A methionine on one strand of the target lay at the heart of this site, touched by three side chains from the starting nanobody's CDR3 loop. The target was a DUF5678 domain-containing protein from the Patescibacteria group, possibly just one domain of it. Every structure and binding effect described here was predicted by computation, and none was measured.

Target sequence: MRMAIDWTNILKKYKGLWVALLDDQKTVVGSGMSLVKALEQARKKGYENPIMMKVPTKVLPYIGGFCV

Starting nanobody: QVQLVESGGGLVQAGDSLRLACAASGILDSLVEMGWFRQAPGKEREYIARIYIETNSTYYADSVKGRYTISRDNAKNTAYLQMNSLKPEDTANYYCAALLLVGPGILYQLRYYWGQGTQVTVSS

Predicted starting complex, target first:
Amino acid sequence: MRMAIDWTNILKKYKGLWVALLDDQKTVVGSGMSLVKALEQARKKGYENPIMMKVPTKVLPYIGGFCV
Amino acid sequence: QVQLVESGGGLVQAGDSLRLACAASGILDSLVEMGWFRQAPGKEREYIARIYIETNSTYYADSVKGRYTISRDNAKNTAYLQMNSLKPEDTANYYCAALLLVGPGILYQLRYYWGQGTQVTVSS
């Protein structure tokens, strides 16, 4: 079973930033203006290798759902 | 497409120092960090030191903090691990690691590439 993930709040709250996500692809455990800042925050919380997202500065259509 | 070559391991006595080197080559455009793991026989692999490429900031495991220093030479894509005040408990196979950002699109994975390891043996 595949479930669409609603990123609306992430895309709005973290516009233009890097975020670090758990494997559920919706729980944010780090954020910052650089990849390293987001990654460091996640690691301080014990999440060693999170999924990384660069949140766009404009909300653009993205095609299809995604598989995990 | 990423190759890591370690050097500098060997047999030393407690209290001695060693310097390990790790030369990285290949496609490194998305390199995020270089680091060192170690694994003693029968134990889990332990991440002991890392350096972030963008910032040169460093982090150390408590087991080695104050005794080990990670550094790198940007011109040579080489990371170094200076190991001081070595203890028999530091005996392990030491692996260089490179962490790369993988995947086009909006979501990226972090993927480690590993060297073959270099043995450090500290006798009492």

Numbering runs sequentially along each chain, without an antibody scheme. The binder's CDR3 lay across a hydrophobic surface around target W7, W18 and the methionine, M52. CDR1 and CDR2 faced a target helix carrying L35, V36, L39, E40 and R43.

The first trial was E54Y+I106V+L107F. In CDR2, E54 had rested on target V36; in CDR3, I106 touched target W7, and L107 sat among target W7, Q25, I51, M53 and F66. The variant ranked far lower than the start. Y54 found no lasting partner, V106 shifted to target M53, and F107 exchanged target F66 for L21. Lost packing may have mattered, but no single substitution could be blamed.

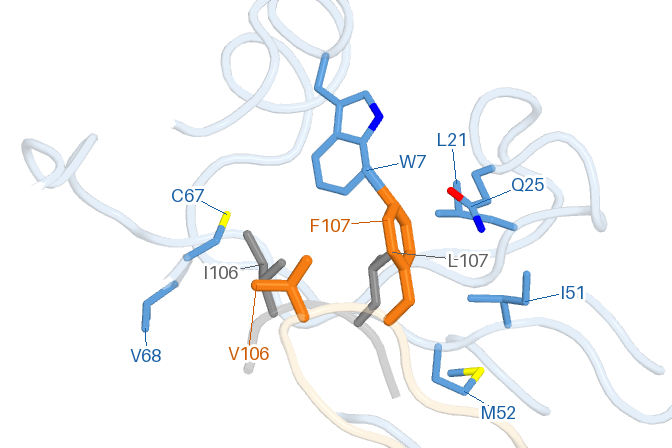
L107F and I106V near target W7, L21 and I51, with old side chains gray, new ones orange and target residues blue. These views use one predicted model apiece and draw its polar contacts as dashes; the description keeps to bonds found in a majority of the models.

Trial 2 tested Y108F alone, where the CDR3 tyrosine lay against target W18 and M52 and formed a backbone hydrogen bond with M52. Predicted binding was essentially unchanged, and the tyrosine stayed. Phenylalanine made the same contacts, suggesting that the hydroxyl was dispensable.

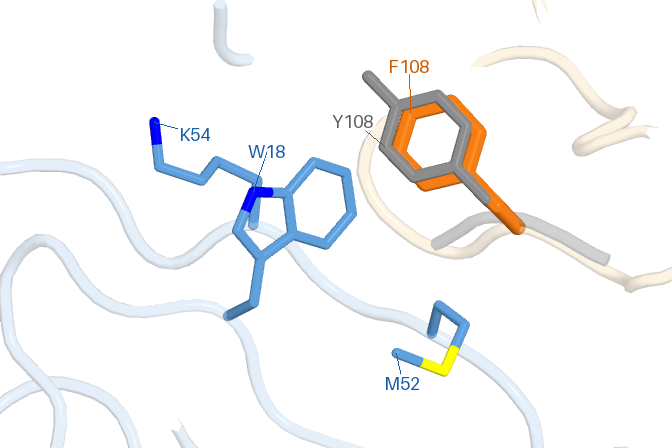
Y108F beside target W18, M52 and K54.

In trial 3, E33D+Y59D+L107F changed a CDR1 glutamate salt-bridged to target R43, a CDR2 tyrosine without steady contacts, and the leucine near target W7. The combination was predicted to impair binding. D33 kept the bridge and D59 stayed unengaged, while F107 gained target L21 but lost Q25 and F66. Binder Y52 reached target L39, but binder L101 left W18. The larger ring may have disturbed CDR3, though it was never tested alone.

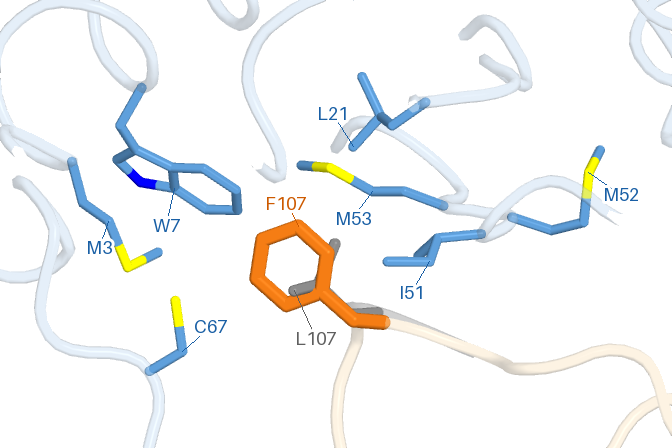
L107F among target W7, L21, I51 and M53.

R50K+E54P+L107R followed in trial 4. CDR2's R50 had paired with target E48 and leaned on R43 despite their like charges; E54 and L107 had their original contacts. This design ranked far lower. K50 kept the salt bridge without the packing, P54 still touched target V36, and R107 hydrogen-bonded to target Q25 but lost M53 and F66. Binder Y52 also let go of target E40 and R43. A charge on the hydrophobic surface and a loosened helix contact probably outweighed a new backbone bond from binder I106 to target K54.

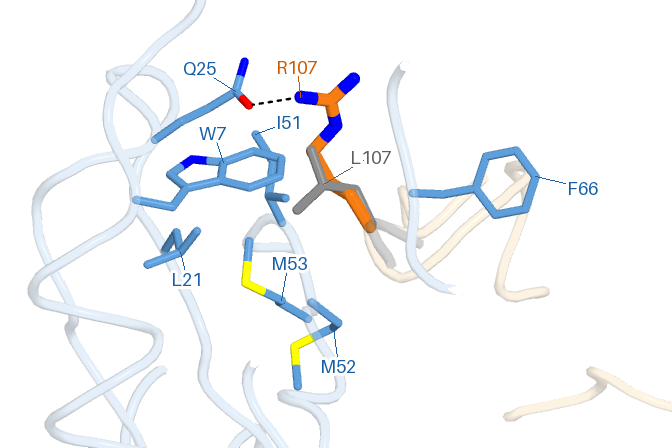
L107R near target W7, Q25, I51 and M53.

Trial 5, Q109F, replaced a CDR3 glutamine that had no steady partner. It ranked about level and was not kept. The ring reached target I51, but the added contact brought no evident benefit.

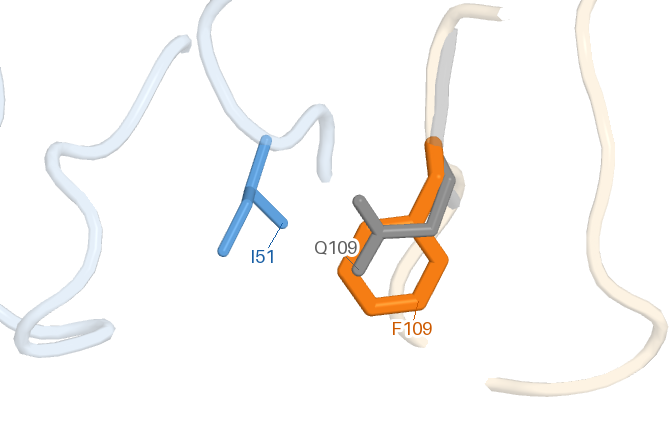
Q109F next to target I51.

Trial 6 combined R50L+Y52S+Y112M. Alongside R50, binder Y52 had covered target V36 and E40 and hydrogen-bonded to R43, while CDR3's Y112 only grazed target R43, E48 and N49. Binding was predicted to be greatly impaired. The nanobody took a different pose, with L50 and S52 nearly or wholly disengaged and M112 on target L35 and M52. Removing two polar links to the helix region plausibly released it.

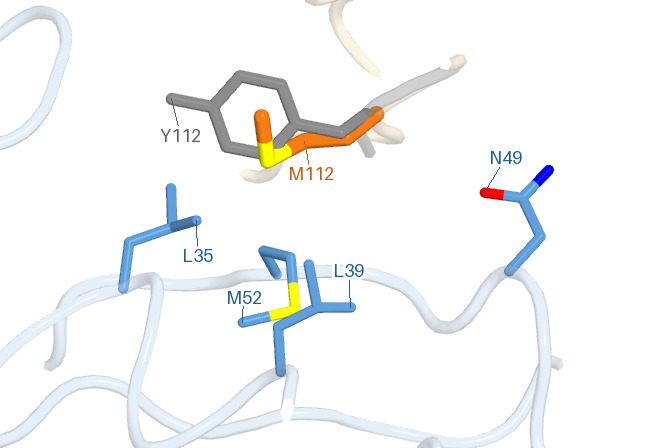
Y112M with target L35, L39, N49 and M52, the old binder overlaid on the variant's pose.

Trial 7 made the single substitution L110Y, at a CDR3 leucine nestled against target L39, N49 and M52. The ranking fell sharply. In a changed pose, Y110 took on the contacts with target W18 and M52 that binder Y108 had made. The original space was probably too tight for an aromatic ring.

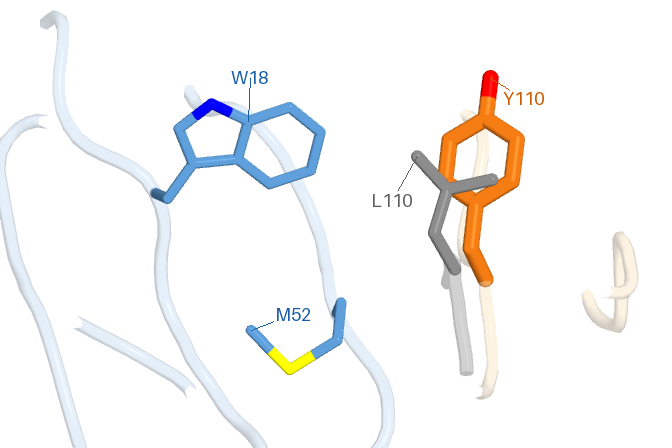
L110Y with target W18 and M52, the old binder overlaid on the variant's pose.

Trial 8 was T55S+L101F+L107N. CDR2's T55 had brushed target V36, CDR3's L101 touched target W18, L35 and M52, and L107 occupied its patch by target W7. The result ranked far lower, and no reliable pose emerged. Enlarging one interface leucine while making another polar may have spoiled the hydrophobic fit.

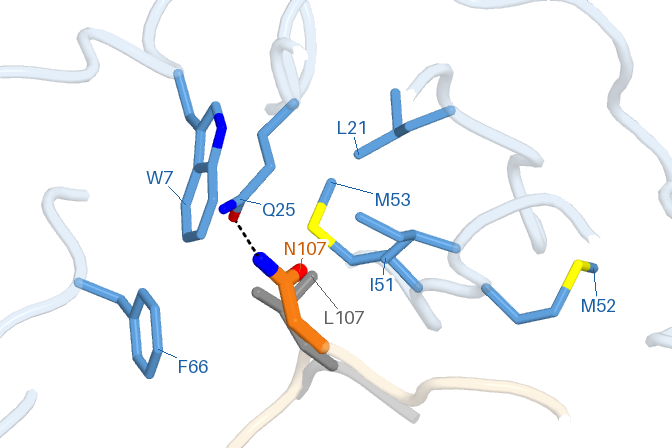
L107N with target W7, I51, M53 and F66.

L101Y+I106E+Y108F, in trial 9, altered three CDR3 residues that together covered target W7, W18, L35 and M52. It was predicted to impair binding. Y101 retained only target L35 and E106 made just glancing contacts, although binder Y112 gained a hydrogen bond to target R43. F108 behaved as before, so lost packing at 101 or 106 was the likelier cause.

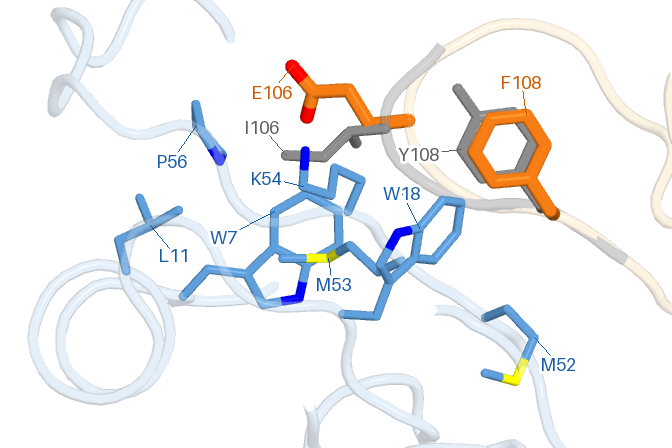
Y108F and I106E near target W7, W18, M52 and K54.

Trial 10 introduced R50K+Y108D+Y112H, replacing the arginine paired with target E48, the ring on target W18 and M52, and the lightly touching Y112. The variant ranked lower. K50 again kept only its charge interactions, and H112 skimmed target N49. D108 preserved the backbone bond but lost all packing, suggesting that the bond could not stand in for the ring.

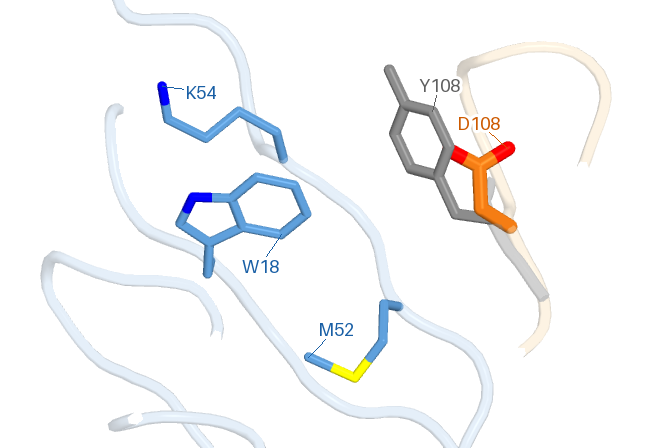
Y108D beside target W18, M52 and K54.

In trial 11, S57K changed a CDR2 serine that just reached target E40. It was predicted to improve binding and became the best design so far. The lysine formed a salt bridge with E40, its length and positive charge apparently suiting this acidic spot on the helix.

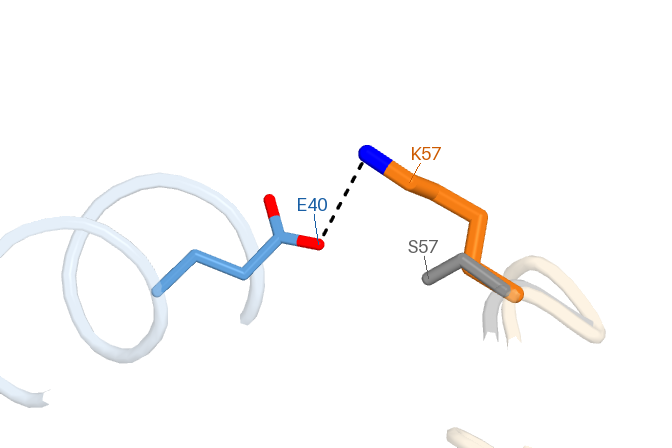
S57K next to target E40.

Trial 12 added R50Q+L99E+L110G to that design. R50 had paired with target E48, CDR3's L99 lay loosely near target L39, R43 and N49, and L110 was tucked against target L39, N49 and M52. A large drop in rank followed, with no dependable pose. Losing both a salt bridge and a hydrophobic anchor was a plausible cause.

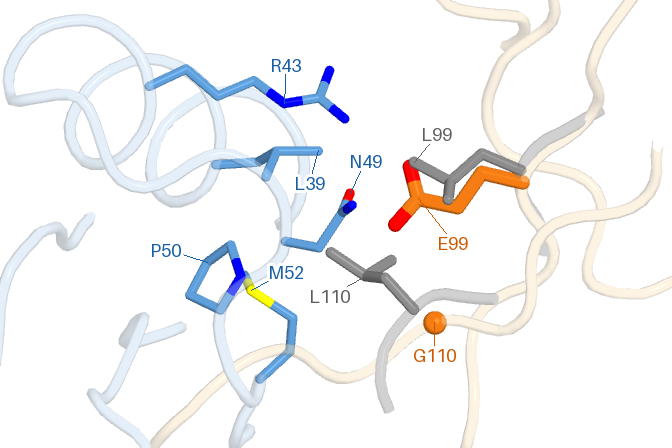
L110G and L99E near target L39, R43, N49 and M52, the variant overlaid on the earlier pose.

Trial 13, D29S+N56S+Y108F, involved uncontacted positions in CDR1 and CDR2, plus the ring on target W18 and M52. Predicted binding hardly moved, and the variant was set aside. Neither serine engaged the target, and F108 again matched the tyrosine's contacts.

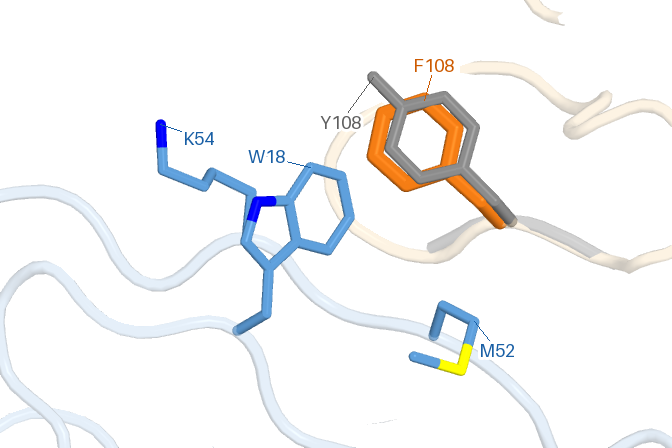
Y108F against target W18, M52 and K54.

Trial 14 used L100F+P104E+Y108F, joining the same ring change to two CDR3 positions without steady contacts. This variant ranked higher and replaced the best design so far. F100 and E104 stayed unengaged, and F108 kept the tyrosine's contacts. However, binder I106 gained a backbone hydrogen bond with target K54 and contact with P56, while binder L107 left target Q25 and I51. Since Y108F alone had been neutral, the other substitutions may have helped indirectly by reshaping the loop.

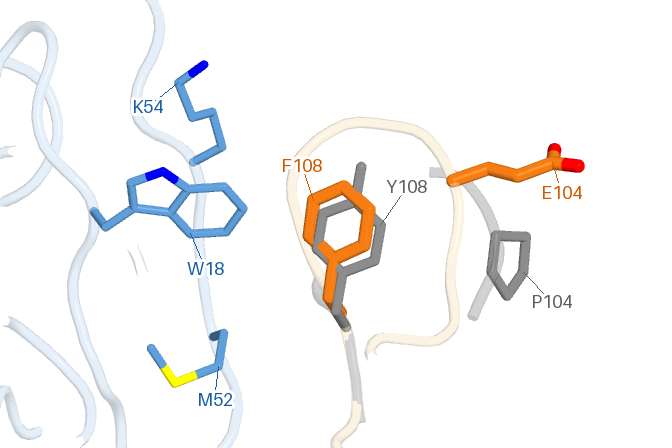
Y108F and P104E with target W18, M52 and K54.

On this new background, trial 15 tested V32W, at a CDR1 valine touching target L35. It was predicted to impair binding severely. W32 still touched L35, and binder Y52 made new helix contacts, but binder E54 lost target V36, and binder K57 and Y59 lost their bonds to target E40. The bulky indole probably pushed CDR2 out of place.

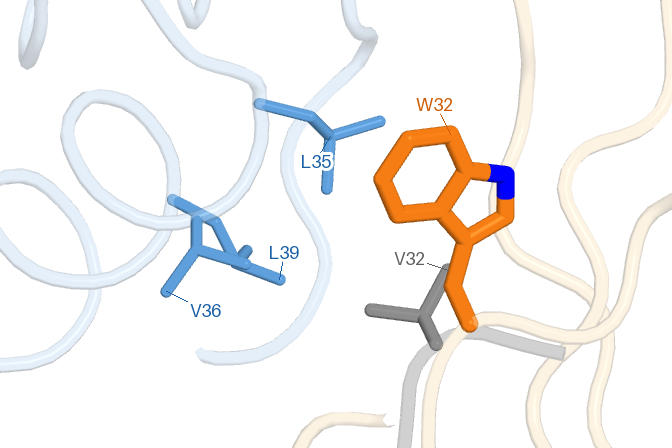
V32W beside target L35, V36 and L39.

Trial 16 was Y52E+L107P+L110H. Y52 had lain along the target helix, L107 now touched target W7 and M53, and L110 met target L39, N49 and M52. The design ranked far lower and had no trustworthy pose. An acid near target E40, a proline beside the backbone pairing and a polar ring at 110 could each have contributed.

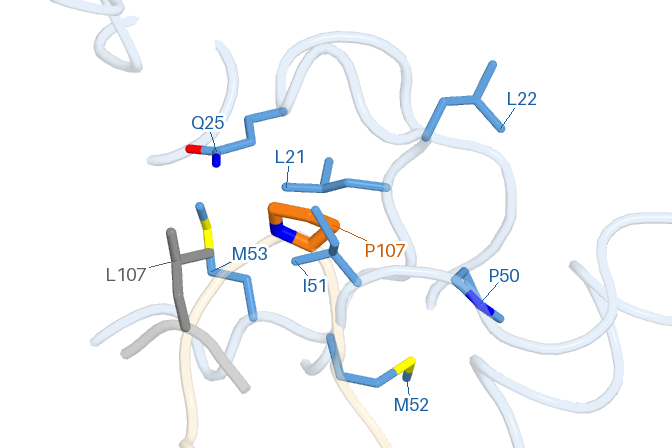
L107P near target I51, M52 and M53, the variant overlaid on the earlier pose.

The best design overall came from trial 14 and carried S57K+L100F+P104E+Y108F. It ranked far higher than the start, with a confidently predicted interface.

Final nanobody: QVQLVESGGGLVQAGDSLRLACAASGILDSLVEMGWFRQAPGKEREYIARIYIETNKTYYADSVKGRYTISRDNAKNTAYLQMNSLKPEDTANYYCAALFLVGEGILFQLRYYWGQGTQVTVSS

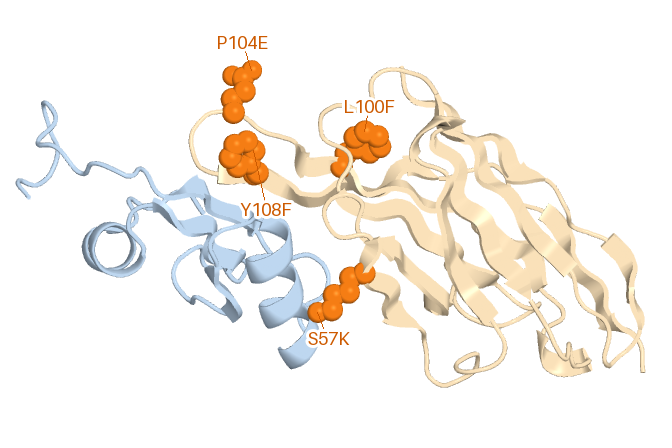
The final complex, with the target pale blue, the binder pale orange and side chains that differ from the start as orange spheres.

The predictions favored a closely fitted hydrophobic CDR3: leucines at 101, 107 and 110, isoleucine at 106, and phenylalanine or tyrosine at 108. Together these covered target W7, W18, L35, L39, M52 and M53, with backbone bonds from binder 108 to target M52 and binder 106 to target K54. Around the helix, they favored a small V32 on target L35, an aromatic Y52 along V36, E40 and R43, and complementary charges: binder E33 with target R43, binder R50 with target E48, and binder K57 with target E40. The clearest things to avoid were large rings at 32 and 110. Charged or polar replacements on the hydrophobic face, and enlargement of 101 or 107, also fared poorly, though only ever in combination with other substitutions.